Side-chain swaps in a minibinder against a DUF2634 domain-containing protein

The target is a DUF2634 domain-containing protein from Bacillota.

Target sequence: MLRRQNQLREYIKPNVILPLSLHDTRISDIVIENDTITFVFDDGIYIIEDKEAVRSGKATVSFYNVDFDFCRVSCIERNFYRKQMDIRDFAKKLAQDLVIIEIIDETYGYNQAKFSCIIITEEQWIDCHIDIYHFGPMKYLWEEGKE

Starting minibinder: GRVLEKVTKRAESPDRTIIVVVGAVEQPDGGEPIANVLVFVFLKEDGRLPSDWPSIVFPASELDEEELKKASPEAQEAIREAYEKLMEKLRARQ

This is the structural model for those sequences.
Amino acid sequence: MLRRQNQLREYIKPNVILPLSLHDTRISDIVIENDTITFVFDDGIYIIEDKEAVRSGKATVSFYNVDFDFCRVSCIERNFYRKQMDIRDFAKKLAQDLVIIEIIDETYGYNQAKFSCIIITEEQWIDCHIDIYHFGPMKYLWEEGKE
Amino acid sequence: GRVLEKVTKRAESPDRTIIVVVGAVEQPDGGEPIANVLVFVFLKEDGRLPSDWPSIVFPASELDEEELKKASPEAQEAIREAYEKLMEKLRARQ
Repeated sequence: MLRRQNQLREYIKPNVILPLSLHDTRISDIVIENDTITFVFDDGIYIIEDKEAVRSGKATVSFYNVDFDFCRVSCIERNFYRKQMDIRDFAKKLAQDLVIIEIIDETYGYNQAKFSCIIITEEQWIDCHIDIYHFGPMKYLWEEGKE
Repeated sequence: GRVLEKVTKRAESPDRTIIVVVGAVEQPDGGEPIANVLVFVFLKEDGRLPSDWPSIVFPASELDEEELKKASPEAQEAIREAYEKLMEKLRARQ
């Protein structure tokens, strides 16, 4: 009696630690030009050096070749009302409001960058998620932090 | 009112991070813009959410020292820096 043994295939995805972190950083503006989305971080981002996070000066993170049809902002507002917005409309609203957005979590894969965020206003905070679908790279620019 | 310009600045101390947002806001009646200052205080021990924040308002044409005293010394410095930058941006619009 012949038995065929199933062959297991294996792939080990390395746990790549990025040299930058947006966790616990704050988006002060979202700038959209053509197919590029840029997050502006007036109070900086974290740079990972020797397994330690060092806060930068002003920074930007740009997403190139964005497909806006697959980008969304999903917010929970007062009275637990869930609202979805086009990211271009969200960026316009952000420019008109005196608010900050804190990034809680960042996740990347399948041409997407996903951010769990809190919008902090004078009166309340609002849980939101920002999904960016992009075929181009992400570019990080930062100034050195203050001593 | 419509936000004409805004500036965000950070101040640090051993136990907290302070984020200041200073905006020039257009009044509905077309009068002189106001400066609306929001101060967000993040206690490093308690995590990421603000623990307290004062709101400061004064005419944009002149920094109001009495209103500024509502904020901590570290926040006051950040507000001054943000206000100076705000005025630069407002001048550039004309």

Every structure and every effect on binding described here comes from computation, not from experiment.

(1) With G23W/F40S/W53Y in place, the binder is predicted to underperform the starting design. The swaps add bulk to its second strand, remove a ring from the third and exchange one aromatic for another on the fourth. Neither version can be placed reliably on the target, so contacts cannot explain the decline.

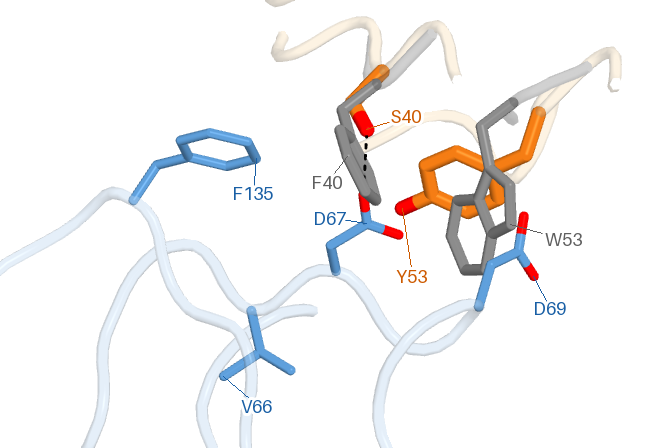
F40S and W53Y near target V66, D67, D69 and F135, with the old binder laid onto the new pose; old side chains are gray, new ones orange and target residues blue. Only one of the repeated predictions is pictured each time, with dashes for its possible hydrogen bonds; the discussion ignores those that don't recur across predictions.

(2) The R2K/F42E/R48Q/S55R mutant is expected to keep roughly the affinity of the starting design. Two loop arginines become lysine and glutamine, and two strand positions acquire charges. The binding mode remains uncertain, so the result says little about what these positions tolerate, and the swaps are set aside.

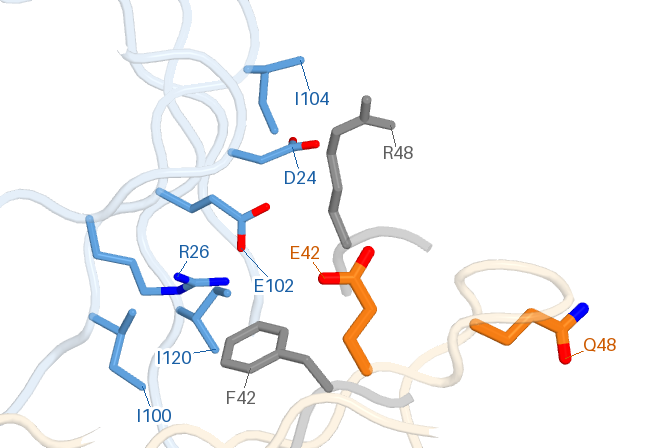
F42E and R48Q with target D24, R26, I100, E102, I104 and I120.

(3) Adding L38F to the binder should make binding weaker. An aromatic ring replaces a branched aliphatic side chain on the third strand, but with neither pose settled, no particular contact can be blamed. The starting sequence remains the working design.

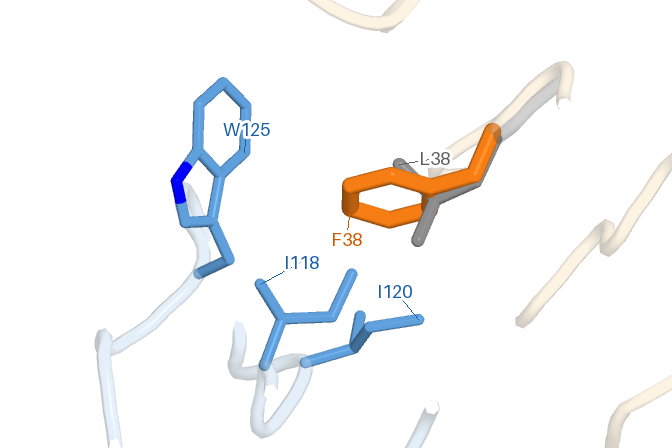
L38F with target I118, I120 and W125, the old binder laid onto the new pose.

(4) Given W53K, the binder is predicted to bind the target more readily. A credible pose appears for the first time, in which K53, on the binder's fourth strand, lies against target E122 and forms a salt bridge with it. Lysine offers this acidic loop residue a countercharge that neither tryptophan nor the earlier tyrosine can, which may help fix the orientation. The mutant becomes the working design.

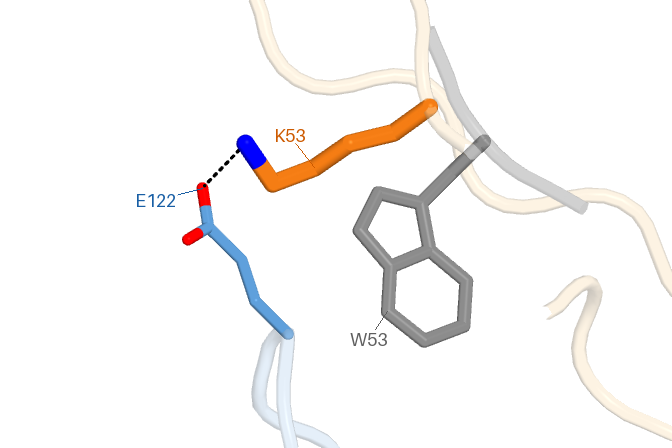
W53K with target E122, the old binder laid onto the new pose.

(5) For V21A, the computed verdict is detrimental. In the working design, V21 on the second strand rests against target L98, and with alanine the pose becomes unreliable again. Removing two methyl groups probably leaves too little surface to cover that leucine. Valine stays.

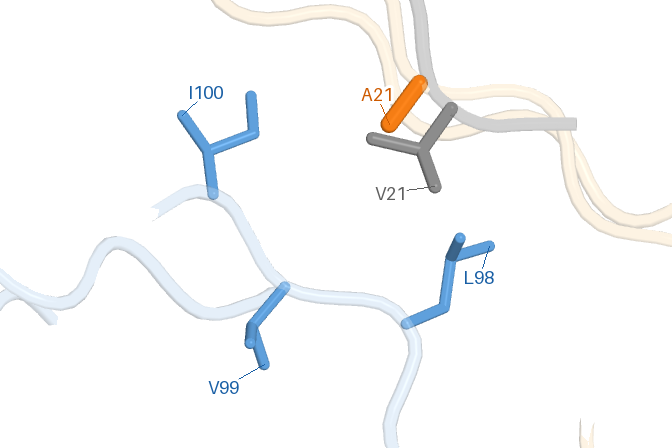
V21A with target L98, V99 and I100.

(6) With V3I/K6E/V7Y/V21Y in place, the binder falls far short of the working design in the prediction, and no dependable pose remains. Beforehand, binder V3 touches target Q96 and L98 and makes a backbone hydrogen bond to Q96, while V7 grazes target D42. Binder K6 hydrogen-bonds to the backbone of target L94 and D97 and, like V21, contacts L98. Glutamate cannot donate hydrogen bonds as lysine does, and tyrosine may crowd position 21, but neither explanation is isolated. All four swaps are dropped.

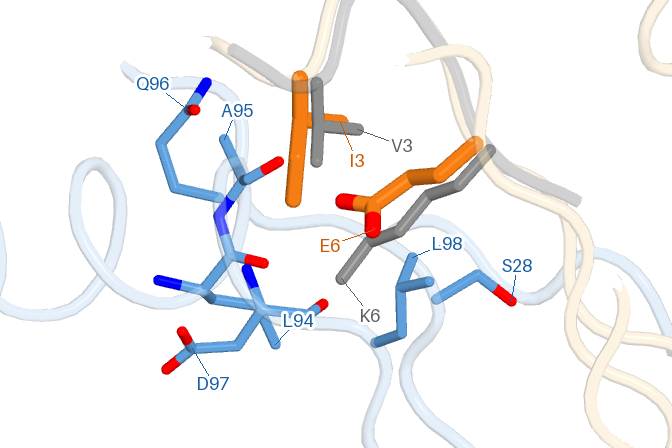
K6E and V3I with target S28 and L94 through L98, the mutant laid onto the earlier design's pose.

(7) The N36R mutant is predicted to gain affinity for the target. On the third strand, arginine keeps the contact that asparagine makes with target L98 and adds a salt bridge to target E122. Its long aliphatic stem and charged tip seem suited to a spot where a leucine and a glutamate are both within reach. Elsewhere, binder K6 and F42 pick up target A95 and I100, respectively, while V3 leaves L98 and K53 lies less closely against E122. R36 is carried forward.

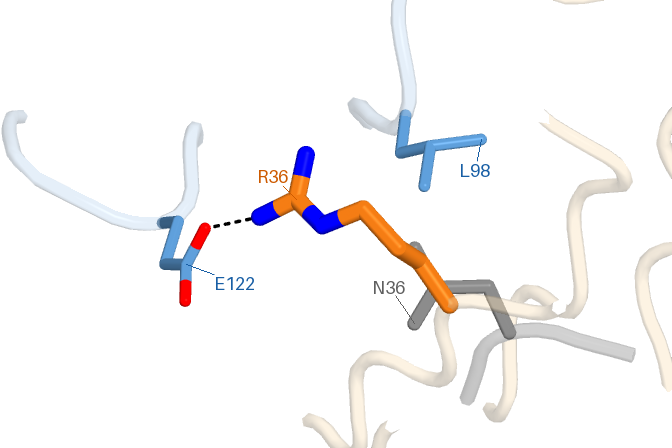
N36R with target L98 and E122.

(8) Adding T17K/L38M/R48L should make binding tighter. On the second strand, T17 has no consistent partner, whereas K17 forms a salt bridge with target E102, despite the like charge of target R26 nearby. Binder R48 gives up its own bridge to E102, and the leucine replacing it in the loop brushes target I118 and I120. M38 keeps the contacts of L38 with target L98 and E122, and binder E81 gains a bridge to target K146. E102 thus changes partners while position 48 turns toward a nonpolar patch, a plausible joint source of the gain. All three swaps are kept.

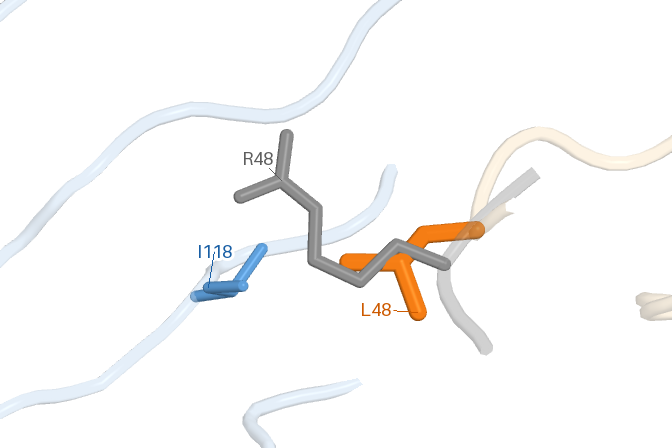
R48L with target I118, the old binder laid onto the new pose.

(9) Carrying V21M/G23R/M38R/L49A, the binder is expected to bind far less readily, and its placement becomes uncertain. In the working design, V21 and M38 both meet target L98, with M38 also reaching E122; G23 just skims L98, and the loop residue L49 leans on target W125. The mutant brings a longer side chain and two charges into the surroundings of L98 while trimming the contact with W125. Any of these could be costly, and none is retained.

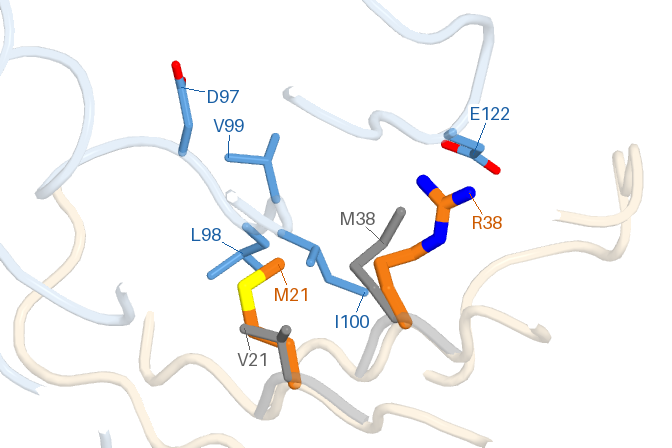
M38R and V21M with target D97, L98, V99, I100 and E122, the mutant laid onto the earlier design's pose.

(10) The modelled verdict on L49Y is beneficial. Both leucine and tyrosine lie against target W125, and the only new neighbouring pair is one of like charges, binder K9 and target K146. The contacts therefore do not explain the gain, although a flat aromatic ring may fit the tryptophan better. Y49 joins the working design.

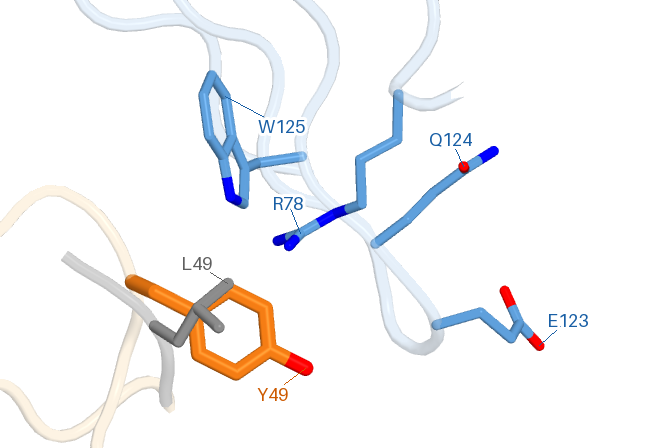
L49Y with target R78, E123, Q124 and W125.

(11) With F40R in place, the binder is predicted to underperform the working design by a wide margin. F40, on the third strand, covers target I100 and I120. Arginine still reaches both and adds a hydrogen bond to the backbone of target T121, but it probably pays heavily for putting a charge against two isoleucines. Binder V3 also loses its backbone bond to target Q96, and K6 comes away from target A95 and L98. New contacts with target R55, D97 and V99 do not compensate, so F40 stays.

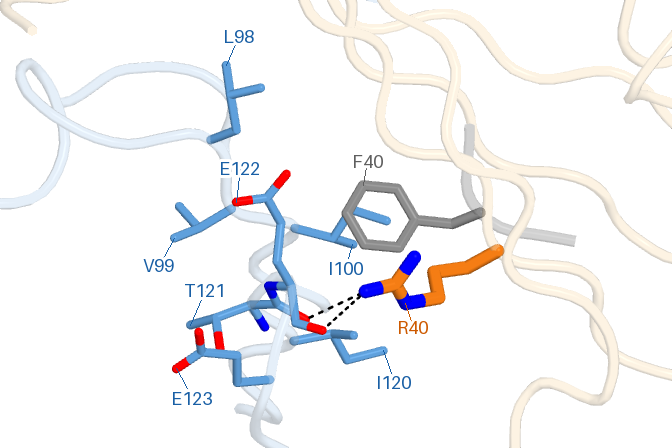
F40R with target L98, V99, I100 and I120 through E123.

(12) The A35V/D52K/K85W mutant is expected to gain affinity. Strand positions 35 and 52 have no lasting contact with the target before or after. On the binder's second helix, tryptophan meets target D42 and K58, where lysine had no regular partner, while binder R10 loses touch with target D43. The broad indole ring may extend the interface, and valine may favor the strand, but the effects cannot be separated. The three swaps go forward together.

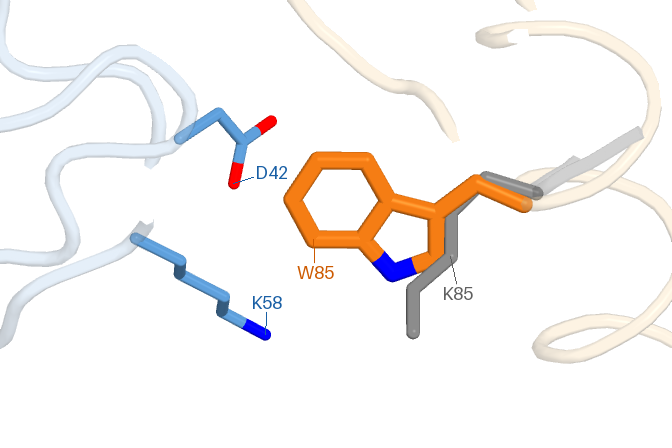
K85W with target D42 and K58.

(13) Adding V21L should make binding much weaker. Leucine reaches beyond target L98 to V99 and I100, and binder V3 and K89 gain a contact with L98 and a salt bridge with target D42, respectively. However, the backbone hydrogen bonds from binder V3 to target Q96 and from binder T8 to target D42 both disappear, as does the contact of K6 with target A95. Taken with the alanine result, this suggests a space sized for valine, in which a larger residue displaces neighbouring anchors. V21 is retained.

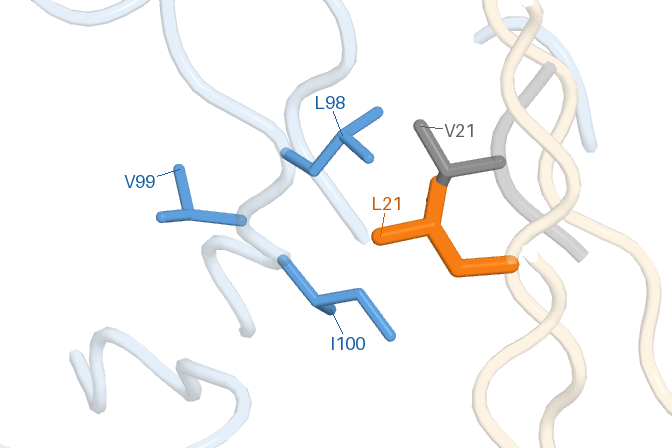
V21L with target L98, V99 and I100.

(14) Given E5A/F42W/P54L/M87R, the binder is predicted to bind more readily. Of these positions, only 42, on the third strand, consistently meets the target: phenylalanine touches I100 and I120, and tryptophan only I120. Binder V7, R10 and Y49 gain contacts with target D42, D43 and I120, respectively, while R36 loses its bridge to target E122 and W85 leaves D42. These mixed changes offer no clear explanation, though removing a proline from the fourth strand could help the fold. All four swaps are adopted.

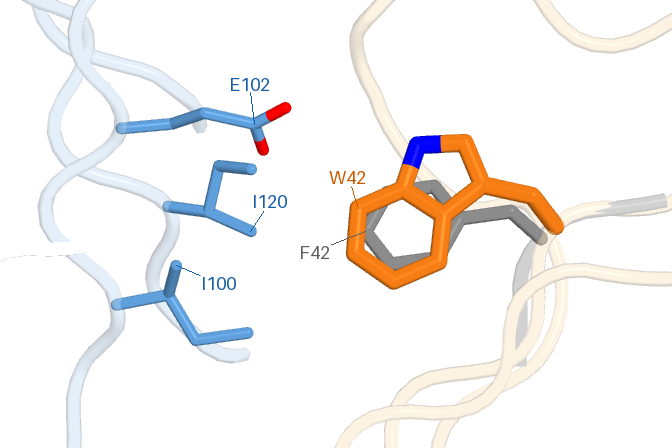
F42W with target I100, E102 and I120.

(15) For V3I/I19E/E62S, the computed verdict is strongly detrimental. Isoleucine at loop position 3 keeps the backbone bond to target Q96 and extends to D97 and L98, while loop position 62 stays clear of the interface. On the second strand, I19 lies against target R26 and I100. Glutamate keeps both contacts and forms a salt bridge with R26, but places a negative charge beside the nonpolar I100 and the acidic target D43. Binder V7 and R10 also lose their contacts with target D42 and D43, though R10 gains a backbone bond to D43. The glutamate is a plausible but unproven cause, and the mutant is discarded.

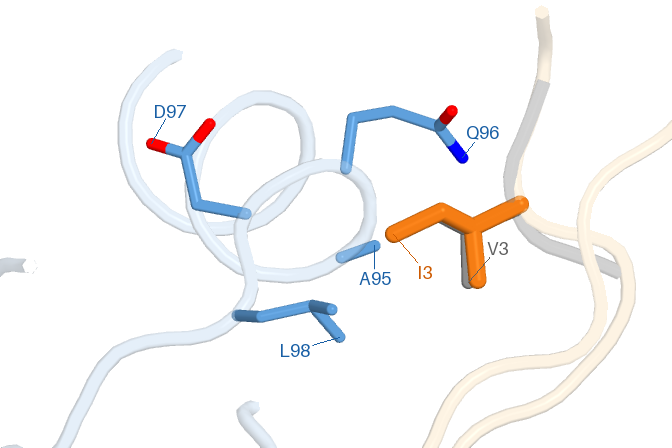
V3I with target A95, Q96, D97 and L98.

(16) With R2Y in place, the binder is predicted to do far worse than the working design, and it no longer has a trustworthy pose. R2, in the N-terminal loop, only grazes target Q96, too slight a contact to explain so large a loss. R2 stays.

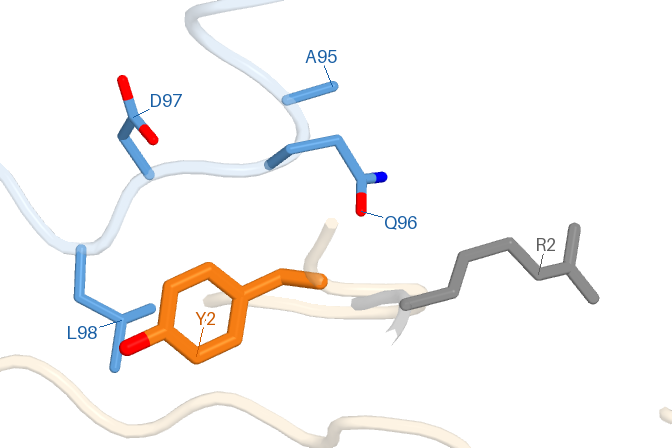
R2Y with target A95, Q96, D97 and L98, the mutant laid onto the earlier design's pose.

The best design overall is mutant 14, which is predicted to bind far better than the start and has a confidently modelled interface.

Final sequence: GRVLAKVTKRAESPDRKIIVVVGAVEQPDGGEPIVRVMVFVWLKEDGLYPSKKLSIVFPASELDEEELKKASPEAQEAIREAYEWLREKLRARQ

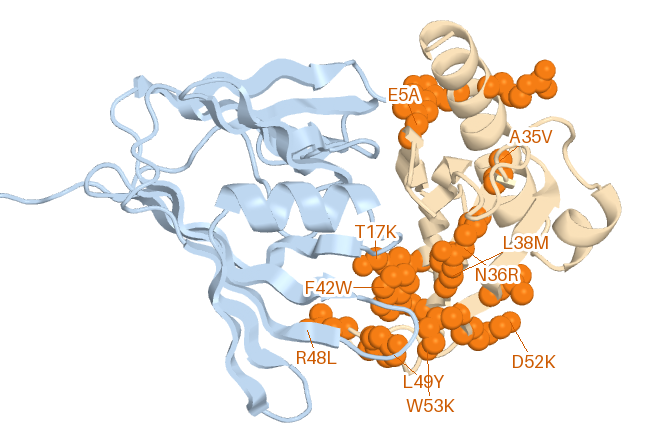
The whole final complex, with the target pale blue, the binder pale orange and the side chains that differ from the start as orange spheres.

The predictions favor a binder that covers the target's nonpolar run of L98, I100, I118, I120 and W125. Binder V21, M38 and the stem of R36 meet L98, I19 and F40 meet I100, and F40, W42 and P50 meet I120. L48 contacts I118 and W125, while Y49 lies against I120 and W125 and, in the final model, hydrogen-bonds to the target backbone from T121 to Q124. Single swaps most clearly support valine at 21, phenylalanine over arginine at 40, and tyrosine over leucine at 49.

Around this core, the predictions favor long basic side chains at binder positions 53 and 36, near target E122, although neither keeps its salt bridge in the final model. K17, introduced with other swaps, pairs with target E102. Binder V3 and T8 supply backbone hydrogen bonds to target Q96 and D42, and K6 bonds to the backbone of target L94 and D97. The changes to avoid are shrinking or enlarging V21, putting a charge at 40 or possibly 19, and placing tyrosine at 2. Extra contacts appear to be worth little when they come at the cost of the backbone hydrogen bonds.